# Mutating a minibinder against a BlaI/MecI/CopY family regulator

A tryptophan, with its broad indole ring, marks the largely helical binding site on our target, a bacterial transcriptional regulator of the BlaI/MecI/CopY family. Facing it is a minibinder of 77 residues and four helices. Every structure here is a computed model, and every binding outcome is a prediction drawn from such models.

Target sequence: MTTAMRKNSERPPLSKSEWALMNLCWKRGRATARQIYEDSLARRRRDYRTVKTMLDRIAAKGYLKVEKLGPLCLYTPVVSRREATSRAIREFIDVVLDRTLAPLFLHLAEEEDLDEEELAALRRLIEKEERS

Starting binder sequence: DDEKEMKELMEKFLSHFNEKNRKELKEAFERLEKIIDPLVLKGLFEYLIGIVDKMTPKVRDVFAKMFVESLEDYLNQ

Structure prediction before any mutation:
Amino acid sequence: MTTAMRKNSERPPLSKSEWALMNLCWKRGRATARQIYEDSLARRRRDYRTVKTMLDRIAAKGYLKVEKLGPLCLYTPVVSRREATSRAIREFIDVVLDRTLAPLFLHLAEEEDLDEEELAALRRLIEKEERS
Amino acid sequence: DDEKEMKELMEKFLSHFNEKNRKELKEAFERLEKIIDPLVLKGLFEYLIGIVDKMTPKVRDVFAKMFVESLEDYLNQ
Repeated sequence: MTTAMRKNSERPPLSKSEWALMNLCWKRGRATARQIYEDSLARRRRDYRTVKTMLDRIAAKGYLKVEKLGPLCLYTPVVSRREATSRAIREFIDVVLDRTLAPLFLHLAEEEDLDEEELAALRRLIEKEERS
Repeated sequence: DDEKEMKELMEKFLSHFNEKNRKELKEAFERLEKIIDPLVLKGLFEYLIGIVDKMTPKVRDVFAKMFVESLEDYLNQ
């Protein structure tokens, strides 16, 4: 897919299951696959190989750095929790909220019963969305 | 935990709307919970509260109707 071709600027989104493991990685800061696997057992039964495959997939998406030390793989987040969360929110907003605000503005502009305060507030919201 | 905090923020967001809009929005958000991580939804609701706090009840009513349509389109694609 064309979006996947721009690795550093357009990281593919994490699935809900991948977010769960990524949250464990952020909690530890730097972790082996074994450590993440053991942490994950508190919420869901999985086998080690499944967790390892998911961690490698998260790393391939650009969220983790992998360092090999013999047979061990160490996973370190390279995107902060705040940054990854903010990006996911922005991507959702760009798809859903932008599709809401444009027709909202048109509908309200055609109504004659809005006061100036309401129109000014709406214009400020639309100007904010156009900058993003 | 993130899920509890997210649900508290979801209810705070929903409190801006009348009963009908609140019900439709909540149904759509429950579907979103199945595919989006609670931490992301928590941040989304914080952002949405900031937007709707600036609206009058009349504007909120129109926003909710159009937002529900956008949410449903997103969920059905």

Each design mutates the working design, meaning the best binder so far, and is compared with it.

## Design 1: Q37 and P47

The binder takes D to Q at position 37 and Y to P at position 47. Of the two, variant and working design, the better predicted binder is the working design. Loop residue Q37 still rests on target W19, but P47 gives up the tyrosine's packing on target I93 and L97 and its hydrogen bond to E129. Proline may also distort helix 3.

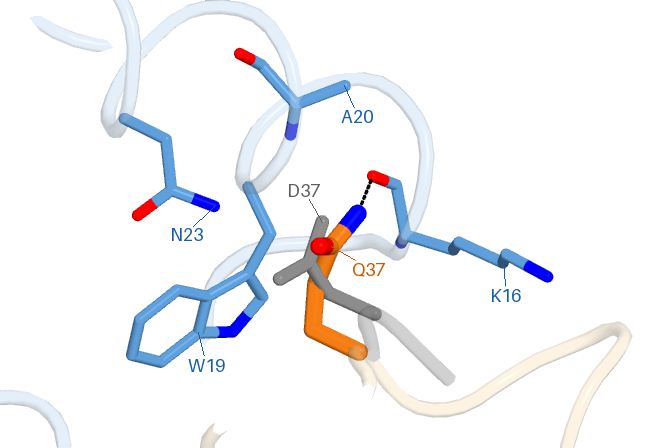
D to Q at position 37 near target K16, W19, A20 and N23, with the old side chain gray, the new orange and the target's residues blue. These views use one predicted model apiece and draw its polar contacts as dashes; some don't hold up in repeat predictions, and the text doesn't count them.

## Design 2: E2, I44 and L51

Combining D to E at position 2, L to I at position 44 and I to L at position 51 is predicted to favor binding. E2 keeps the salt bridge to target R81. In helix 3, I44 trades target I93 for I89 while holding F92, and L51 reaches target L97 as well as L125. Elsewhere, binder L71 leaves target V96, and binder K54 approaches the like-charged target K128. A closer hydrophobic fit plausibly outweighs these costs, though no mutation is tested alone. All three carry forward.

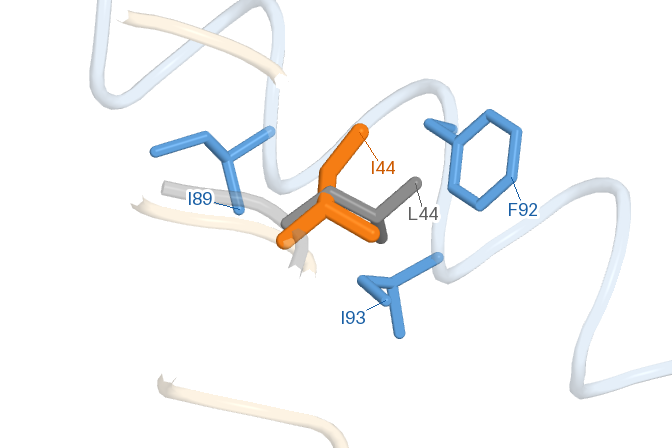
L to I at position 44, beside target I89, F92 and I93.

## Design 3: R33, E37 and S40

With E to R at position 33, D to E at position 37 and V to S at position 40, the variant is expected to perform worse than the working design. R33 loses a backbone hydrogen bond with target K16, and E37 keeps its bond to target N23 but leaves W19. Small, polar S40 probably cannot replace valine's packing against target W19, A88 and I89.

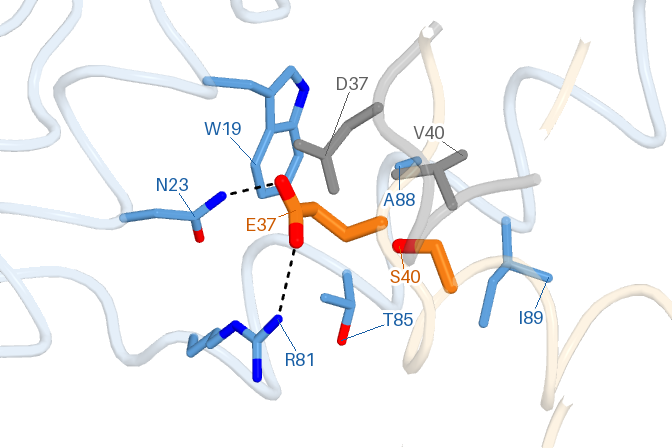
V to S at position 40 and D to E at position 37, near target W19, N23, A88 and I89.

## Design 4: K37 and V48

A variant with D to K at position 37 and L to V at position 48 is compared with the working design. Its predicted binding is worse. K37 only grazes target W19 and N23, where aspartate packs and hydrogen-bonds, suggesting that a long cation fits poorly. V48 shifts from target I93 to L97, and binder Y47 loses its bond to target E129.

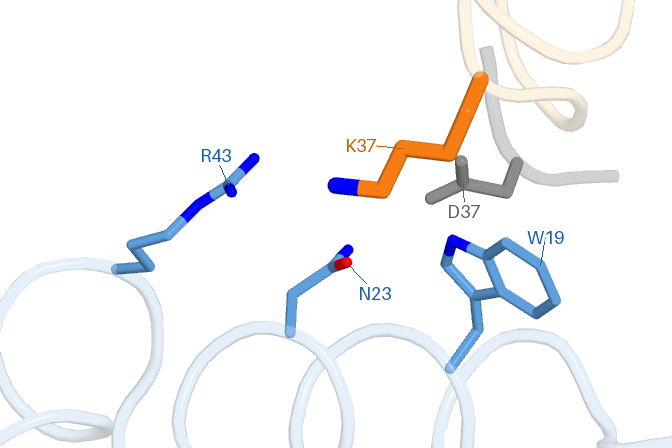
D to K at position 37, with target W19, N23 and R43.

## Design 5: I43 and S67

If the binder acquires G to I at position 43 and F to S at position 67, the modeled complex is less stable. I43 gains packing on target I89, but in helix 4 a ring covering target V96, L97 and T100 gives way to a serine that scarcely reaches T100. Offering this mostly nonpolar patch a hydroxyl is a likely cost.

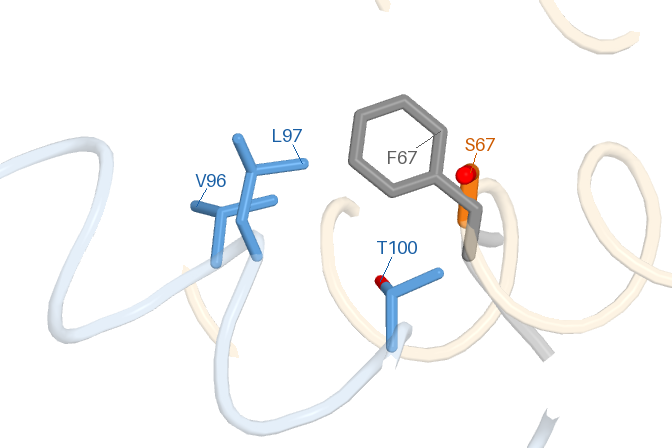
F to S at position 67, facing target V96, L97 and T100.

## Design 6: K2 and L34

Introduced together, E to K at position 2 and K to L at position 34 conserve the predicted affinity. Reversing the charge removes the salt bridge to target R81, which therefore seems dispensable. Either residue at position 34 merely brushes target K16. Neither mutation is kept.

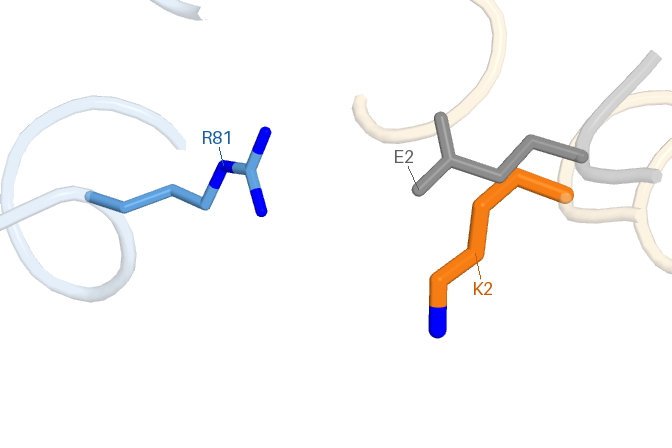
E to K at position 2, with target R81.

## Design 7: M44 and L47

Next come I to M at position 44 and Y to L at position 47. Between this variant and the working design, the prediction prefers the working design. M44 holds target F92 but loses I89. L47 retains target I93 but loses L97, and it has no hydroxyl for E129. Both replacements are hydrophobic, so shape and reach appear to matter too.

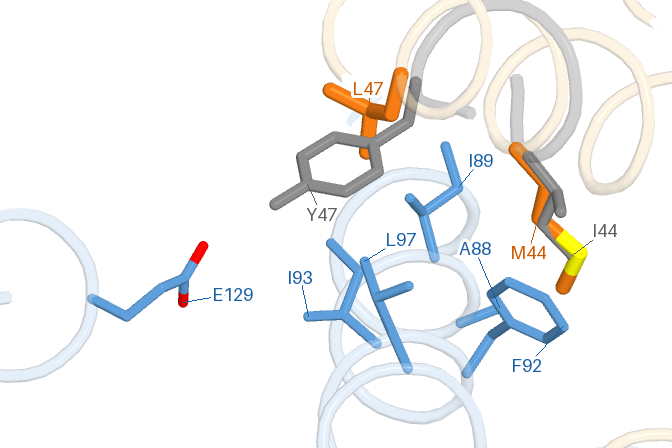
Y to L at position 47 and I to M at position 44, near target I89, F92, I93, L97 and E129.

## Design 8: Y58 and I74

Pairing K to Y at position 58 with Y to I at position 74 has a neutral influence on predicted binding. At one end of helix 4, Y58 exchanges salt bridges to target E111 and D113 for packing on L108. At the other, I74 keeps target V95 and V96 but loses F92. Binder M55 also meets target L125, so gains may balance losses. The working design stands.

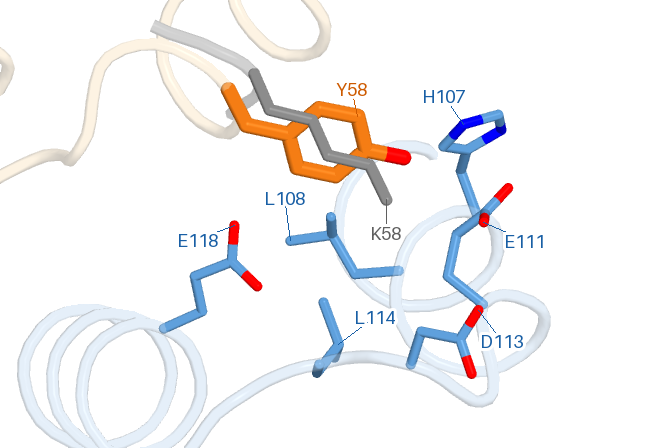
K to Y at position 58, near target L108, E111 and D113.

## Design 9: L37, L63 and L67

Carrying D to L at position 37 and F to L at positions 63 and 67, the variant performs worse than the working design in the prediction. L37 stays on target W19 but cannot hydrogen-bond to N23. L63 keeps target L104 while losing L97 and T100, and L67 only skims target V96 and T100. Shrinking both rings at once may leave this surface underfilled, although the lost hydrogen bond could also contribute.

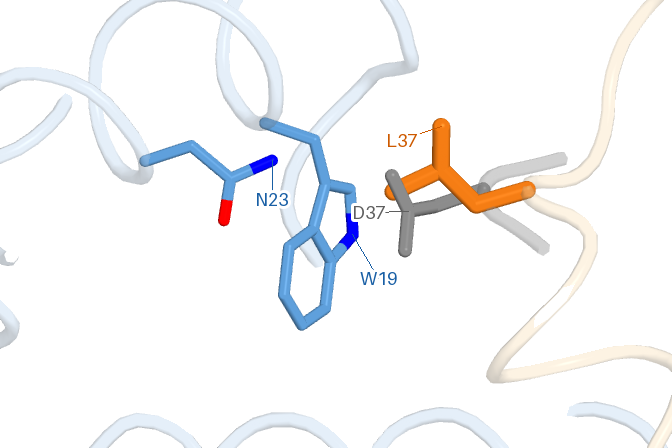
D to L at position 37, beside target W19 and N23.

## Design 10: A43, Q59 and G62

This variant combines G to A at position 43, V to Q at position 59 and V to G at position 62. Its computed binding is far worse than the working design's. A43 meets target I89, and Q59 still lies against target L108, now with a polar side chain. G62 gives up nearly all of valine's contact with target L104, H107 and L108. Glycine's flexibility may loosen helix 4, and glutamine may suit its nonpolar neighbor poorly.

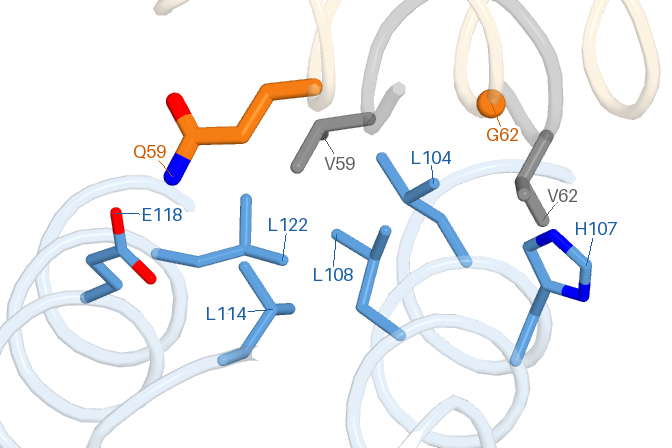
V to Q at position 59 and V to G at position 62, near target L104, H107 and L108.

## Design 11: N37, E51 and N67

Given D to N at position 37, L to E at position 51 and F to N at position 67, the complex is expected to be far less stable. The binder cannot be placed reliably, so there are no new contacts to interpret. Binder L51 and F67 both cover target L97 in the working design, and burying a charge and an amide there is probably costly.

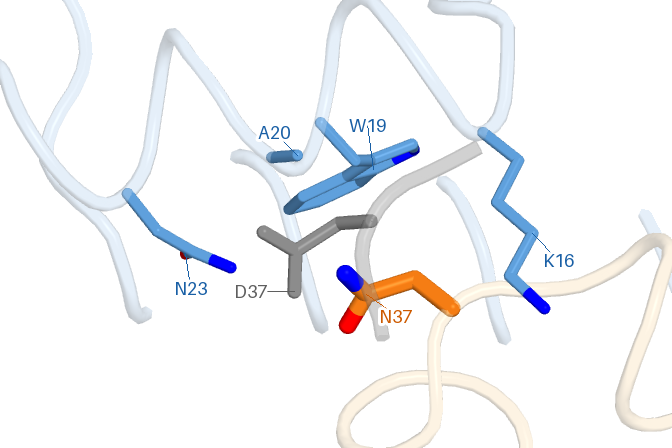
D to N at position 37, with target K16, W19, A20 and N23.

## Design 12: T39, A62 and L67

Together, L to T at position 39, V to A at position 62 and F to L at position 67 leave the predicted affinity about the same. T39 hydrogen-bonds to target R81 and stays against T85. A62 and L67 make only light contact, while binder L71 regains target V96. Smaller nonpolar, helix-friendly residues thus seem tolerable at 62 and 67, unless T39 is masking their cost. The mutations are not kept.

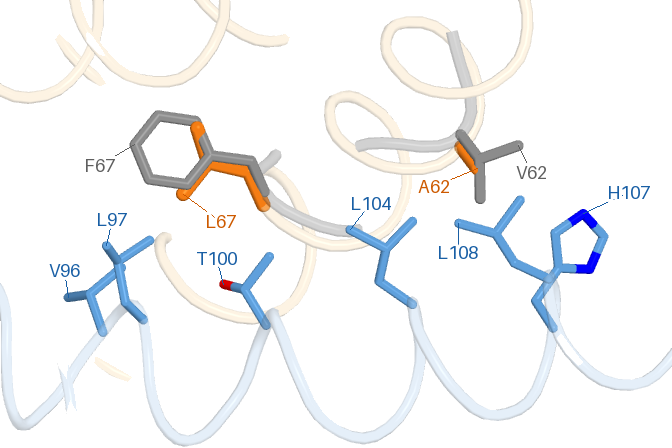
V to A at position 62 and F to L at position 67, facing target V96, T100, L104 and H107.

## Design 13: K9 and Q39

The mutations are L to K at position 9 and L to Q at position 39. Of the working design and this variant, the better predicted binder is the variant. Position 9, in helix 1, has no lasting target contact either way. Q39 stays against target R81, while binder V40 takes over target T85 and binder K54 no longer sits close to target K128. Reduced repulsion and a polar partner for the arginine may help, but the contacts do not settle the cause. Both mutations carry forward.

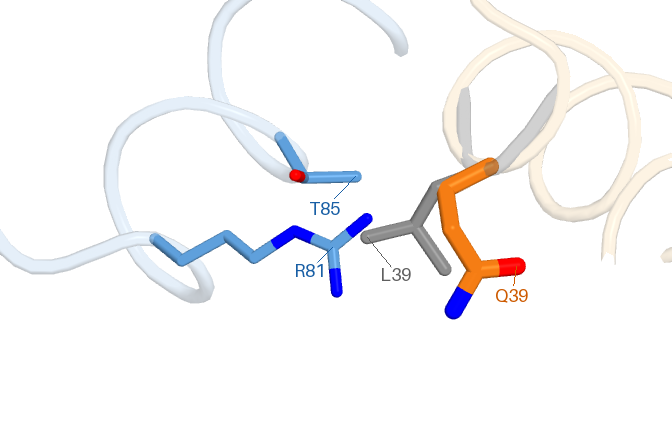
L to Q at position 39, beside target R81 and T85.

## Design 14: A38 and E73

Changing P to A at position 38 and D to E at position 73 has a neutral effect on modeled binding. Neither residue at 38 engages the target, and the longer E73 just reaches target R99. Binder K54 again nears target K128. Both positions appear peripheral, and the working design is unchanged.

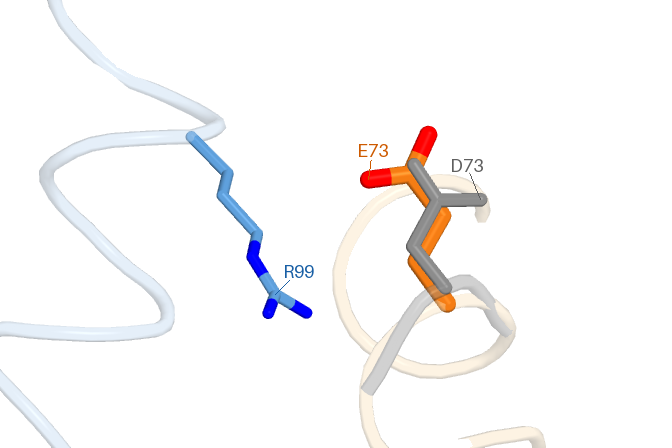
D to E at position 73, with target R99.

## Design 15: V48 and F70

With L to V at position 48 and S to F at position 70, the variant is predicted to perform far worse than the working design. F70 replaces a hydrogen bond to target T100 with packing on F92, V95, V96 and R99. Despite some other new contacts, binder positions 47, 48 and 51 all lose target L97, and binder L32 loses target F92. The bulky ring may push the interface out of register, with the shorter V48 possibly adding to the loss.

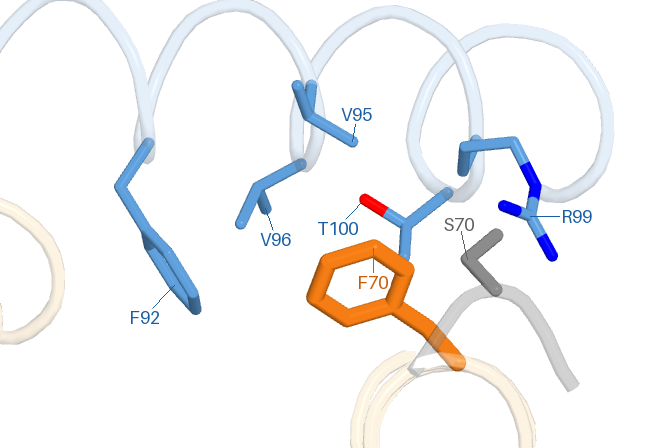
S to F at position 70, among target F92, V95, V96, R99 and T100.

## Design 16: L33, W44 and Q67

A variant with E to L at position 33, I to W at position 44 and F to Q at position 67 is set against the working design. Its binding is computed to be far worse. No dependable arrangement of the complex emerges, so only the old contacts offer clues. Tryptophan may crowd target I89 and F92, while glutamine would bring a polar group to target V96 and L97.

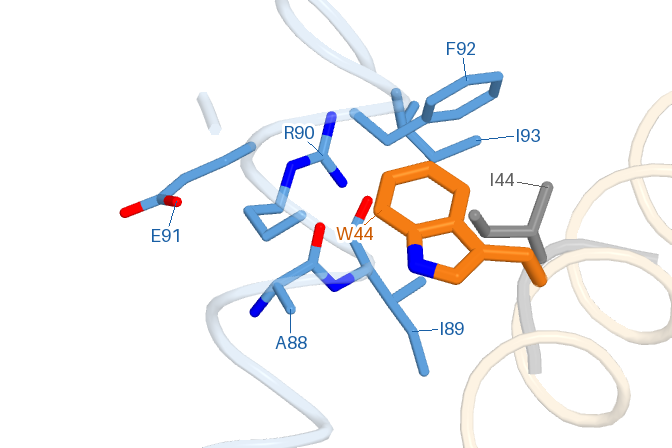
I to W at position 44, overlaid on the working design's pose near target I89, F92 and I93.

## What the target wants from a binder

Design 13 is the best overall and is predicted to bind far better than the start. It carries E2, I44 and L51 from design 2, plus K9 and Q39.

Final binder sequence: DEEKEMKEKMEKFLSHFNEKNRKELKEAFERLEKIIDPQVLKGIFEYLIGLVDKMTPKVRDVFAKMFVESLEDYLNQ

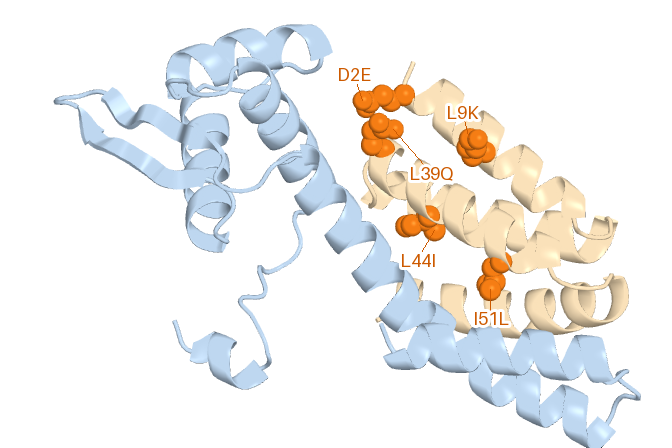
The final complex, with the target pale blue, the binder pale orange and side chains that differ from the start as orange spheres.

The predictions favor close hydrophobic coverage of the target from I89 to L108, although grouped mutations make each position's role an inference. On binder helix 3, they favor branched aliphatic residues at 40, 44, 48 and 51, and a tyrosine at 47 that both packs and hydrogen-bonds to target E129. On helix 4, they favor F63, nonpolar residues at 59, 62 and 67, and a small hydrogen-bonding residue at 70 opposite target T100.

Toward the edge, the favored binder keeps D37 against target W19 and N23 and accepts a polar residue at 39, while the salt bridges from its positions 2 and 58 seem replaceable. The predictions argue against proline at 47, glycine at 62, polar or charged residues at the hydrophobic positions, and large rings at 44 or 70.